Scientist: The target is V-type ATP synthase subunit F from Chloroflexota, possibly one domain of it: MARITVITTSDLAPGFRLTGARVLVADDAARAERLLRQELEEGRPGIIALLEPFYHALPEDLLHRIQTEYEPLVMPLPDGLPGRGQIARRQRLAEMMRRVIGYSLTFRGEEA

The starting minibinder is: SLSEKEMEKIVEDAIEELVEKAKTESEDEFIKSAEEIAERVVKALGLGPYFVEYLIFILVAKALRKLN

Colleague: All structures and binding outcomes here are computed predictions, not measurements.

Scientist: The first step is F57A, in the binder's third helix. F57 rests against target L77, P78, R92, L93 and M96. What happens?

Colleague: It ranks far worse, with no reliable binding pose. A methyl group probably cannot replace the ring's broad nonpolar contact in this sequence.

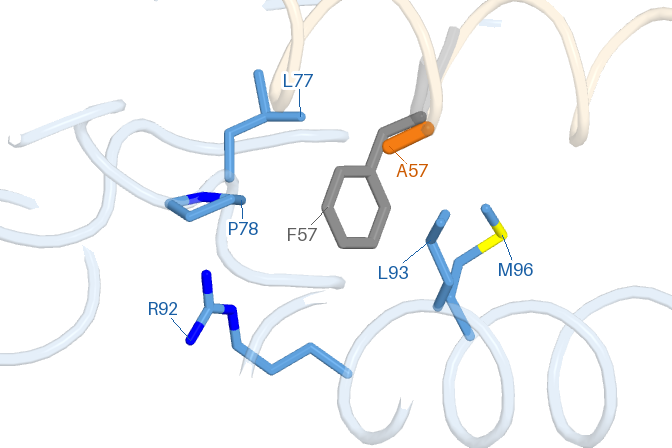
F57A overlaid on the starting pose near target L77, P78, R92, L93 and M96, with the old side chain gray, the new one orange and target residues blue. Each close-up shows one of several predicted models, with close polar atoms joined by dashes; some don't hold up in repeat predictions, and the text doesn't count them.

Scientist: What about E27A+F30P+E53Q? In helix 2, E27 and F30 touch target M97 and F107, and E27 pairs with target R98. E53, in helix 3, meets target P78 and R89.

Colleague: Computed binding drops sharply, and the binder's placement is uncertain. Two salt bridges become impossible and proline may disrupt helix 2, but no edit can be singled out.

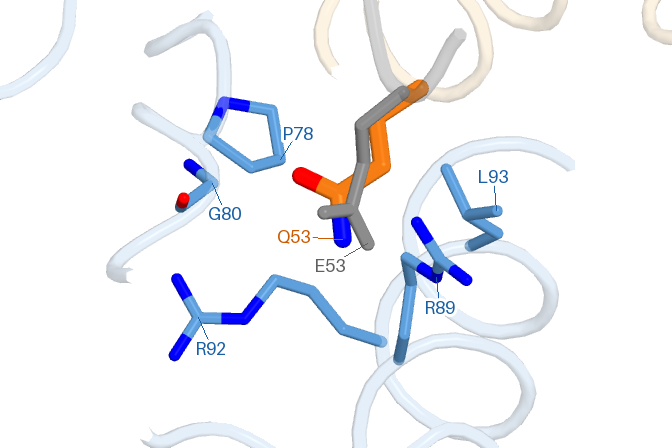
E53Q near target P78, R89 and L93.

Scientist: And A61I? This helix 3 alanine only grazes target I4, I47, M96 and V100.

Colleague: It ranks better and becomes the parent sequence. Isoleucine sits against target I4 and M96, probably filling nonpolar space that alanine leaves empty.

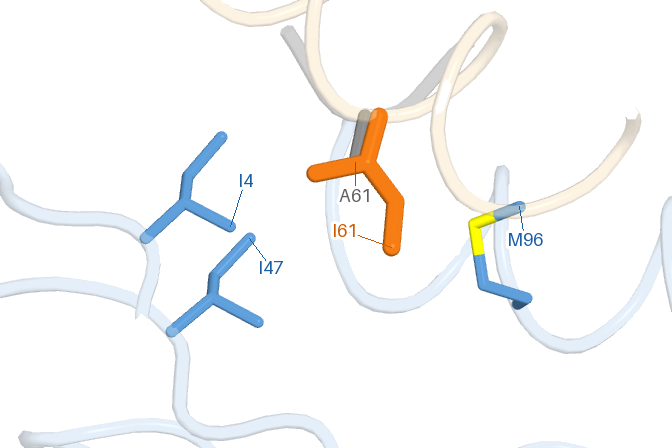
A61I beside target I4, I47 and M96.

Scientist: Next door, V60 lies against target M96 and M97. How does V60I fare?

Colleague: It is predicted to strengthen binding and is kept. The partners stay the same, so the extra carbon may simply fit the flexible methionines more snugly.

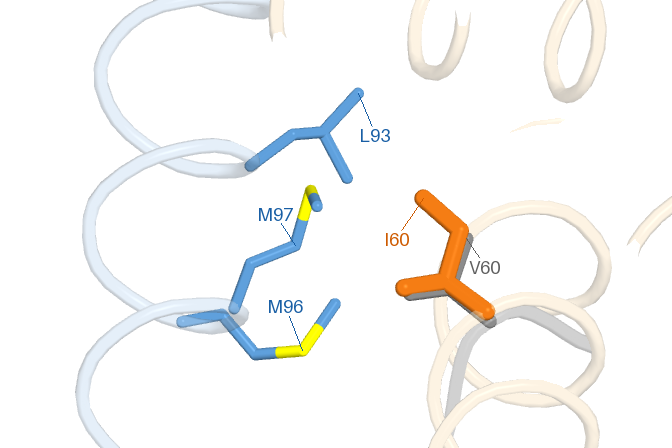
V60I with target L93, M96 and M97.

Scientist: Take E35D+L64I. E35, in helix 2, forms salt bridges with target R89 and R90. L64, in helix 3, touches target M97 and V100.

Colleague: The pair ranks far lower and yields no dependable pose. Aspartate has less reach, and isoleucine branches closer to the backbone; either change could spoil the fit.

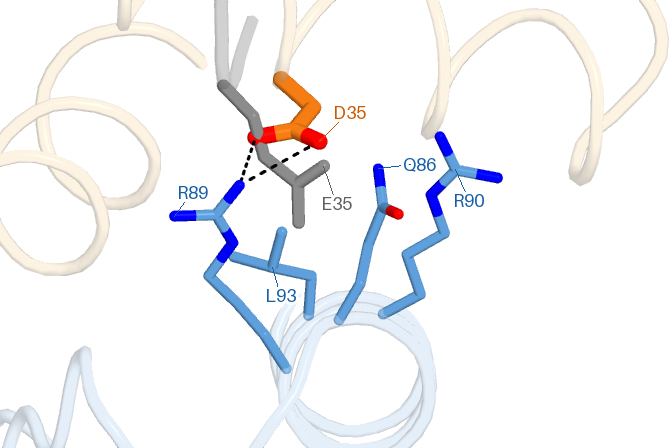
E35D near target Q86, R89, R90 and L93.

Scientist: Suppose F57A comes with I60 and I61 in place. The ring now contacts target L77, P78, L93 and M96.

Colleague: It ranks far worse than the parent sequence. Alanine touches target M75 and M96, but the binder shifts, losing contacts including V11 with target T19. The ring seems to steady this version too.

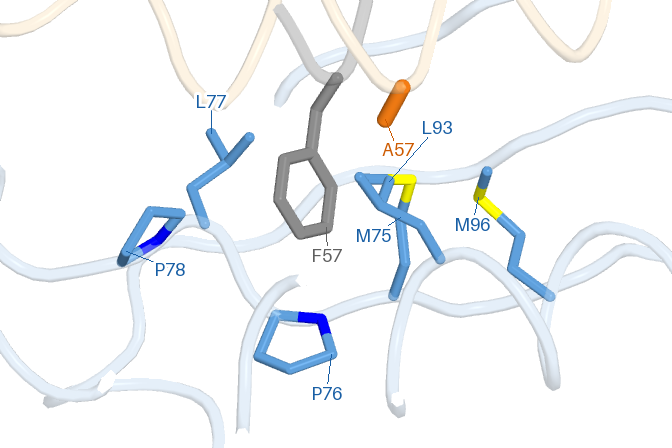
F57A with target M75, L77, P78, L93 and M96.

Scientist: F51, early in helix 3, covers target L12, G15 and F16. What does F51W do?

Colleague: Computed binding goes down. Tryptophan keeps those partners, but binder Y50 loses target L12 and binder Y54 loses target L77. The larger ring may displace its neighbors.

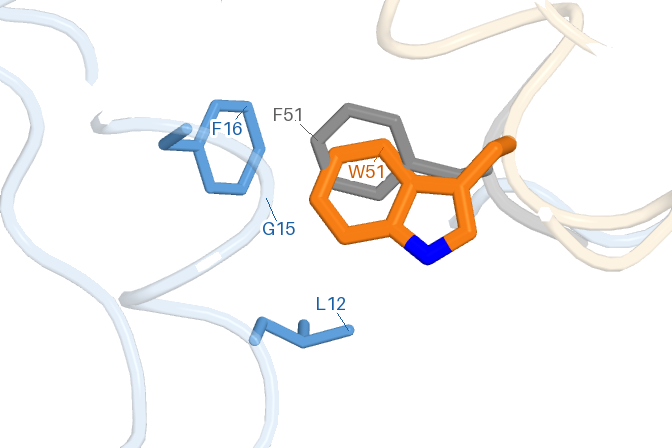
F51W beside target L12, G15 and F16.

Scientist: And F51H, on the same patch?

Colleague: That ranks far lower. Histidine just brushes target L12, and binder Y54 loses target L51, L77 and D79. A smaller, polar ring probably suits this greasy surface poorly.

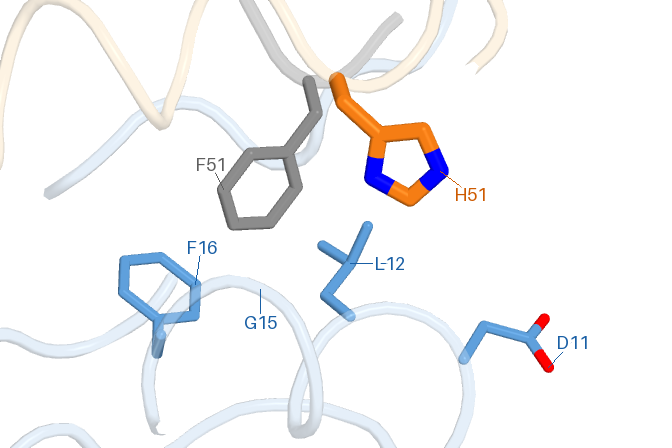
F51H near target D11, L12, G15 and F16.

Scientist: In helix 2, I31 nestles among target R90, L93, A94 and M97. What about I31F?

Colleague: It is predicted to destabilize the complex severely, and no convincing pose emerges. The rigid ring may be too bulky against this target helix.

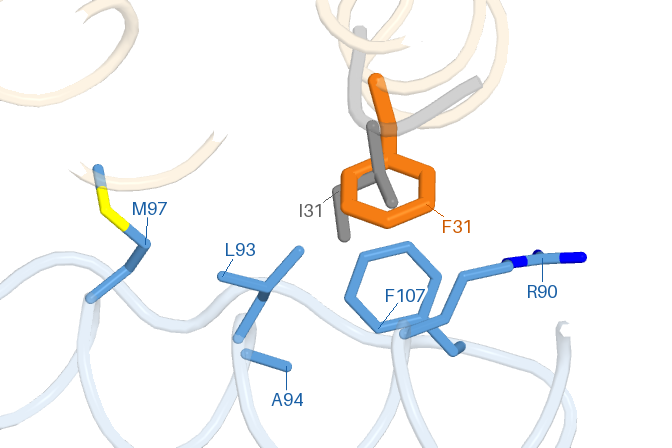
I31F near target R90, L93, A94 and M97.

Scientist: Late in helix 3, R65 now touches only target A2. How about R65L?

Colleague: It ranks higher and joins the parent sequence. Leucine retains target A2 and adds I47 and V100. Arginine's salt bridge to target E71 has been absent since A61I, so a nonpolar side chain plausibly makes better use of the site.

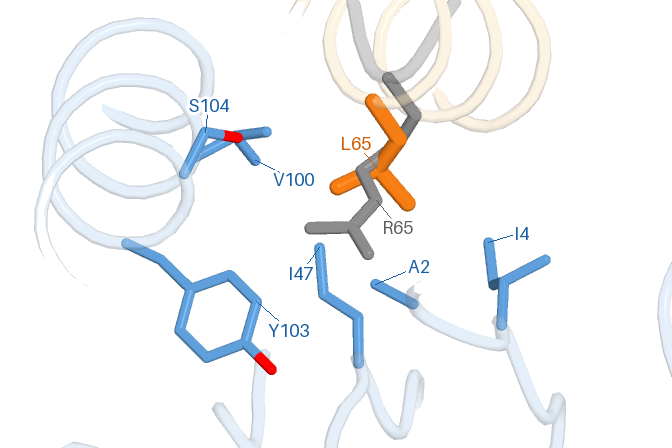
R65L among target A2, I4, I47, V100 and Y103.

Scientist: What of F51S, with the ring currently against target G15 and F16?

Colleague: Predicted binding weakens greatly. Serine makes no lasting contact with the target. Taken together, the edits here suggest a need for a nonpolar side chain of about phenylalanine's size.

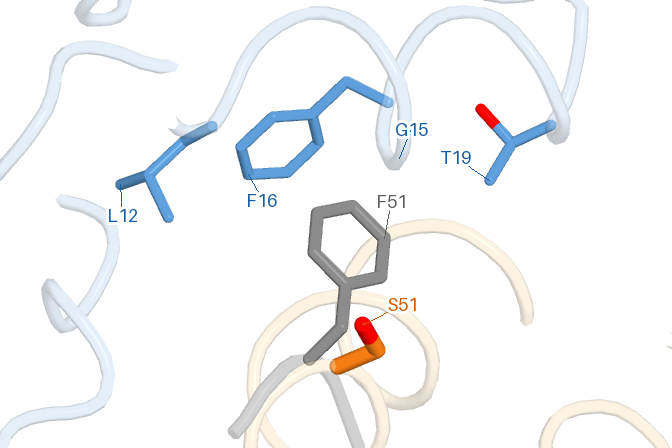
F51S near target L12, G15, F16 and T19.

Scientist: E53 now touches target P78, G80 and R89, with a salt bridge to R92. What follows from E53P?

Colleague: The ranking is about the same, so the parent sequence stands. Proline lies against target D79 and G80. That loop contact may offset the lost charge pair, and proline is often tolerated near a helix's start.

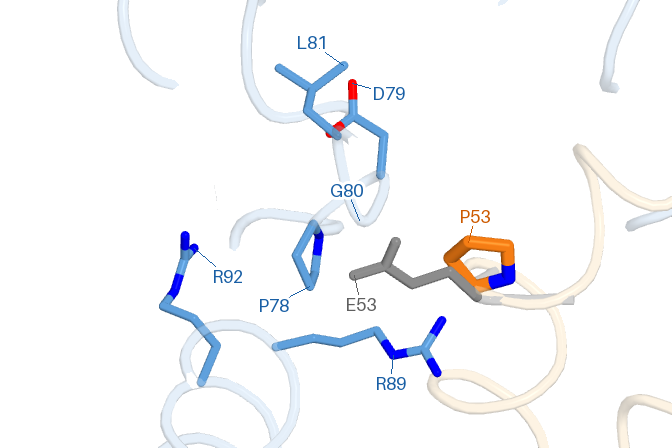
E53P with target P78, D79, G80, R89 and R92.

Scientist: Consider M7T+V11I+I15V in helix 1. M7 touches target L18, V11 touches target T19, and I15 has no consistent target partner.

Colleague: Computed binding goes up, and all three carry forward. T7 and I11 keep the same partners, V15 stays off the interface, and binder L65 gains a backbone hydrogen bond to target R108. These contacts do not reveal which edit helps.

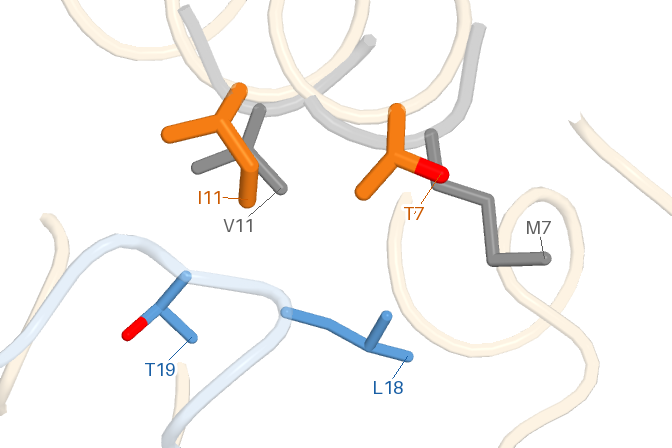
M7T and V11I beside target L18 and T19.

Scientist: And E27D? E27 contacts target A94 and M97 and pairs with R98.

Colleague: It ranks about level and is not kept. The shorter aspartate retains only target M97, suggesting that the salt bridge contributes little.

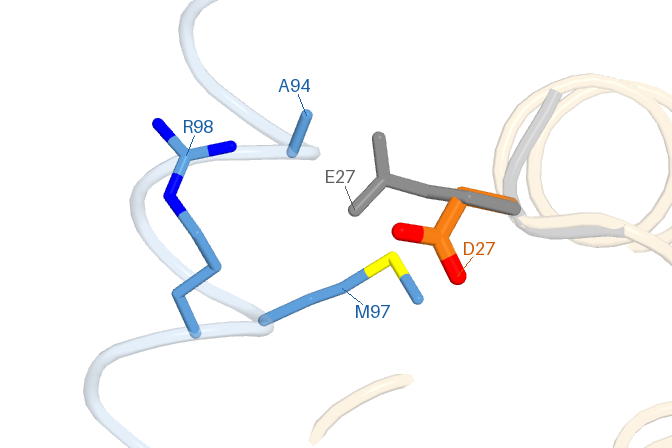
E27D near target A94, M97 and R98.

Scientist: What about E53P+F57A? Here E53 pairs with target R89, while F57 touches target M75, L77, P78 and M96.

Colleague: The combination ranks better and becomes the parent sequence. P53 meets target D79 and G80, A57 touches only target M96, and binder L65 gains target M1. Neither edit helps alone in earlier sequences. Perhaps the two compact residues let the helix settle differently against the target loop, but the intervening edits could matter too.

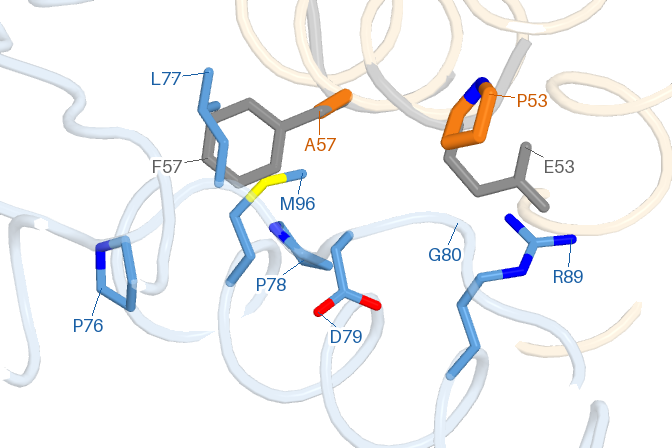
E53P and F57A with target L77, P78, D79, G80, R89 and M96.

Scientist: How does E25L+I58M fare? E25 sits in a loop with no stable target contact, and I58, in helix 3, touches target F16 and T19.

Colleague: Computed binding is essentially unchanged, so neither is kept. L25 stays clear of the target, M58 additionally reaches target V6, and binder N68 gains a backbone hydrogen bond to target R108. More contacts need not mean a better fit.

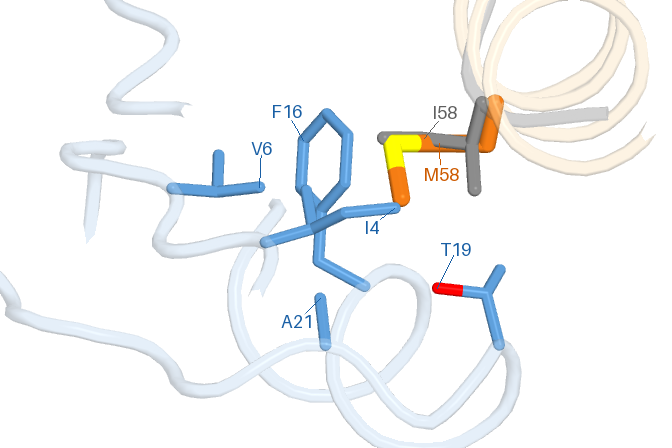
I58M near target V6, F16 and T19.

Scientist: Which design is best overall?

Colleague: The one carrying M7T+V11I+I15V+E53P+F57A+V60I+A61I+R65L. It ranks far better than the start, with a confidently predicted interface: SLSEKETEKIIEDAVEELVEKAKTESEDEFIKSAEEIAERVVKALGLGPYFVPYLIAILIIKALLKLN

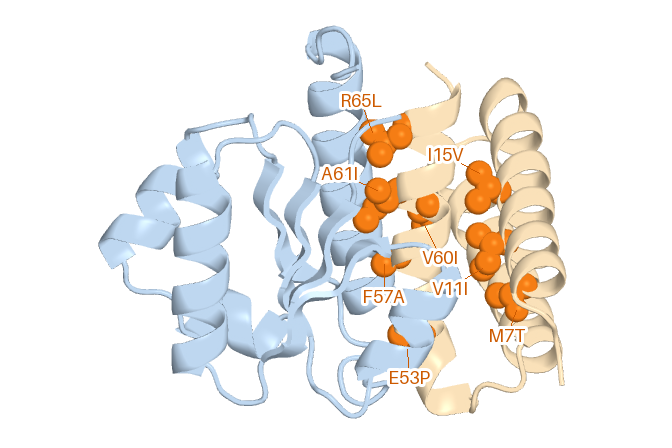
The final complex, with the target pale blue, the binder pale orange and side chains that differ from the start as orange spheres.

Scientist: So what does this target want from a binder?

Colleague: The predictions favor a closely fitted nonpolar face, mostly on helix 3. Binder F51, Y54 and I58 cover the patch around target F16. Binder I31, I60 and L64 meet the target helix bearing M97, I61 fills in beside target I4 and M96, and L65 reaches target I47 and V100. Aliphatic side chains suit 31, 60, 61 and 65, while phenylalanine is preferred at 51.

Charge looks dispensable at 53, and the salt bridge at 27 optional. E35, facing target R89 and R90, and L64 are safest retained, though they change only together. The predictions argue against a bulky ring at 31, a larger or polar residue at 51, and possibly proline at 30. Alanine at 57 is favored only in the later sequence, alongside P53; without that context, keep the ring.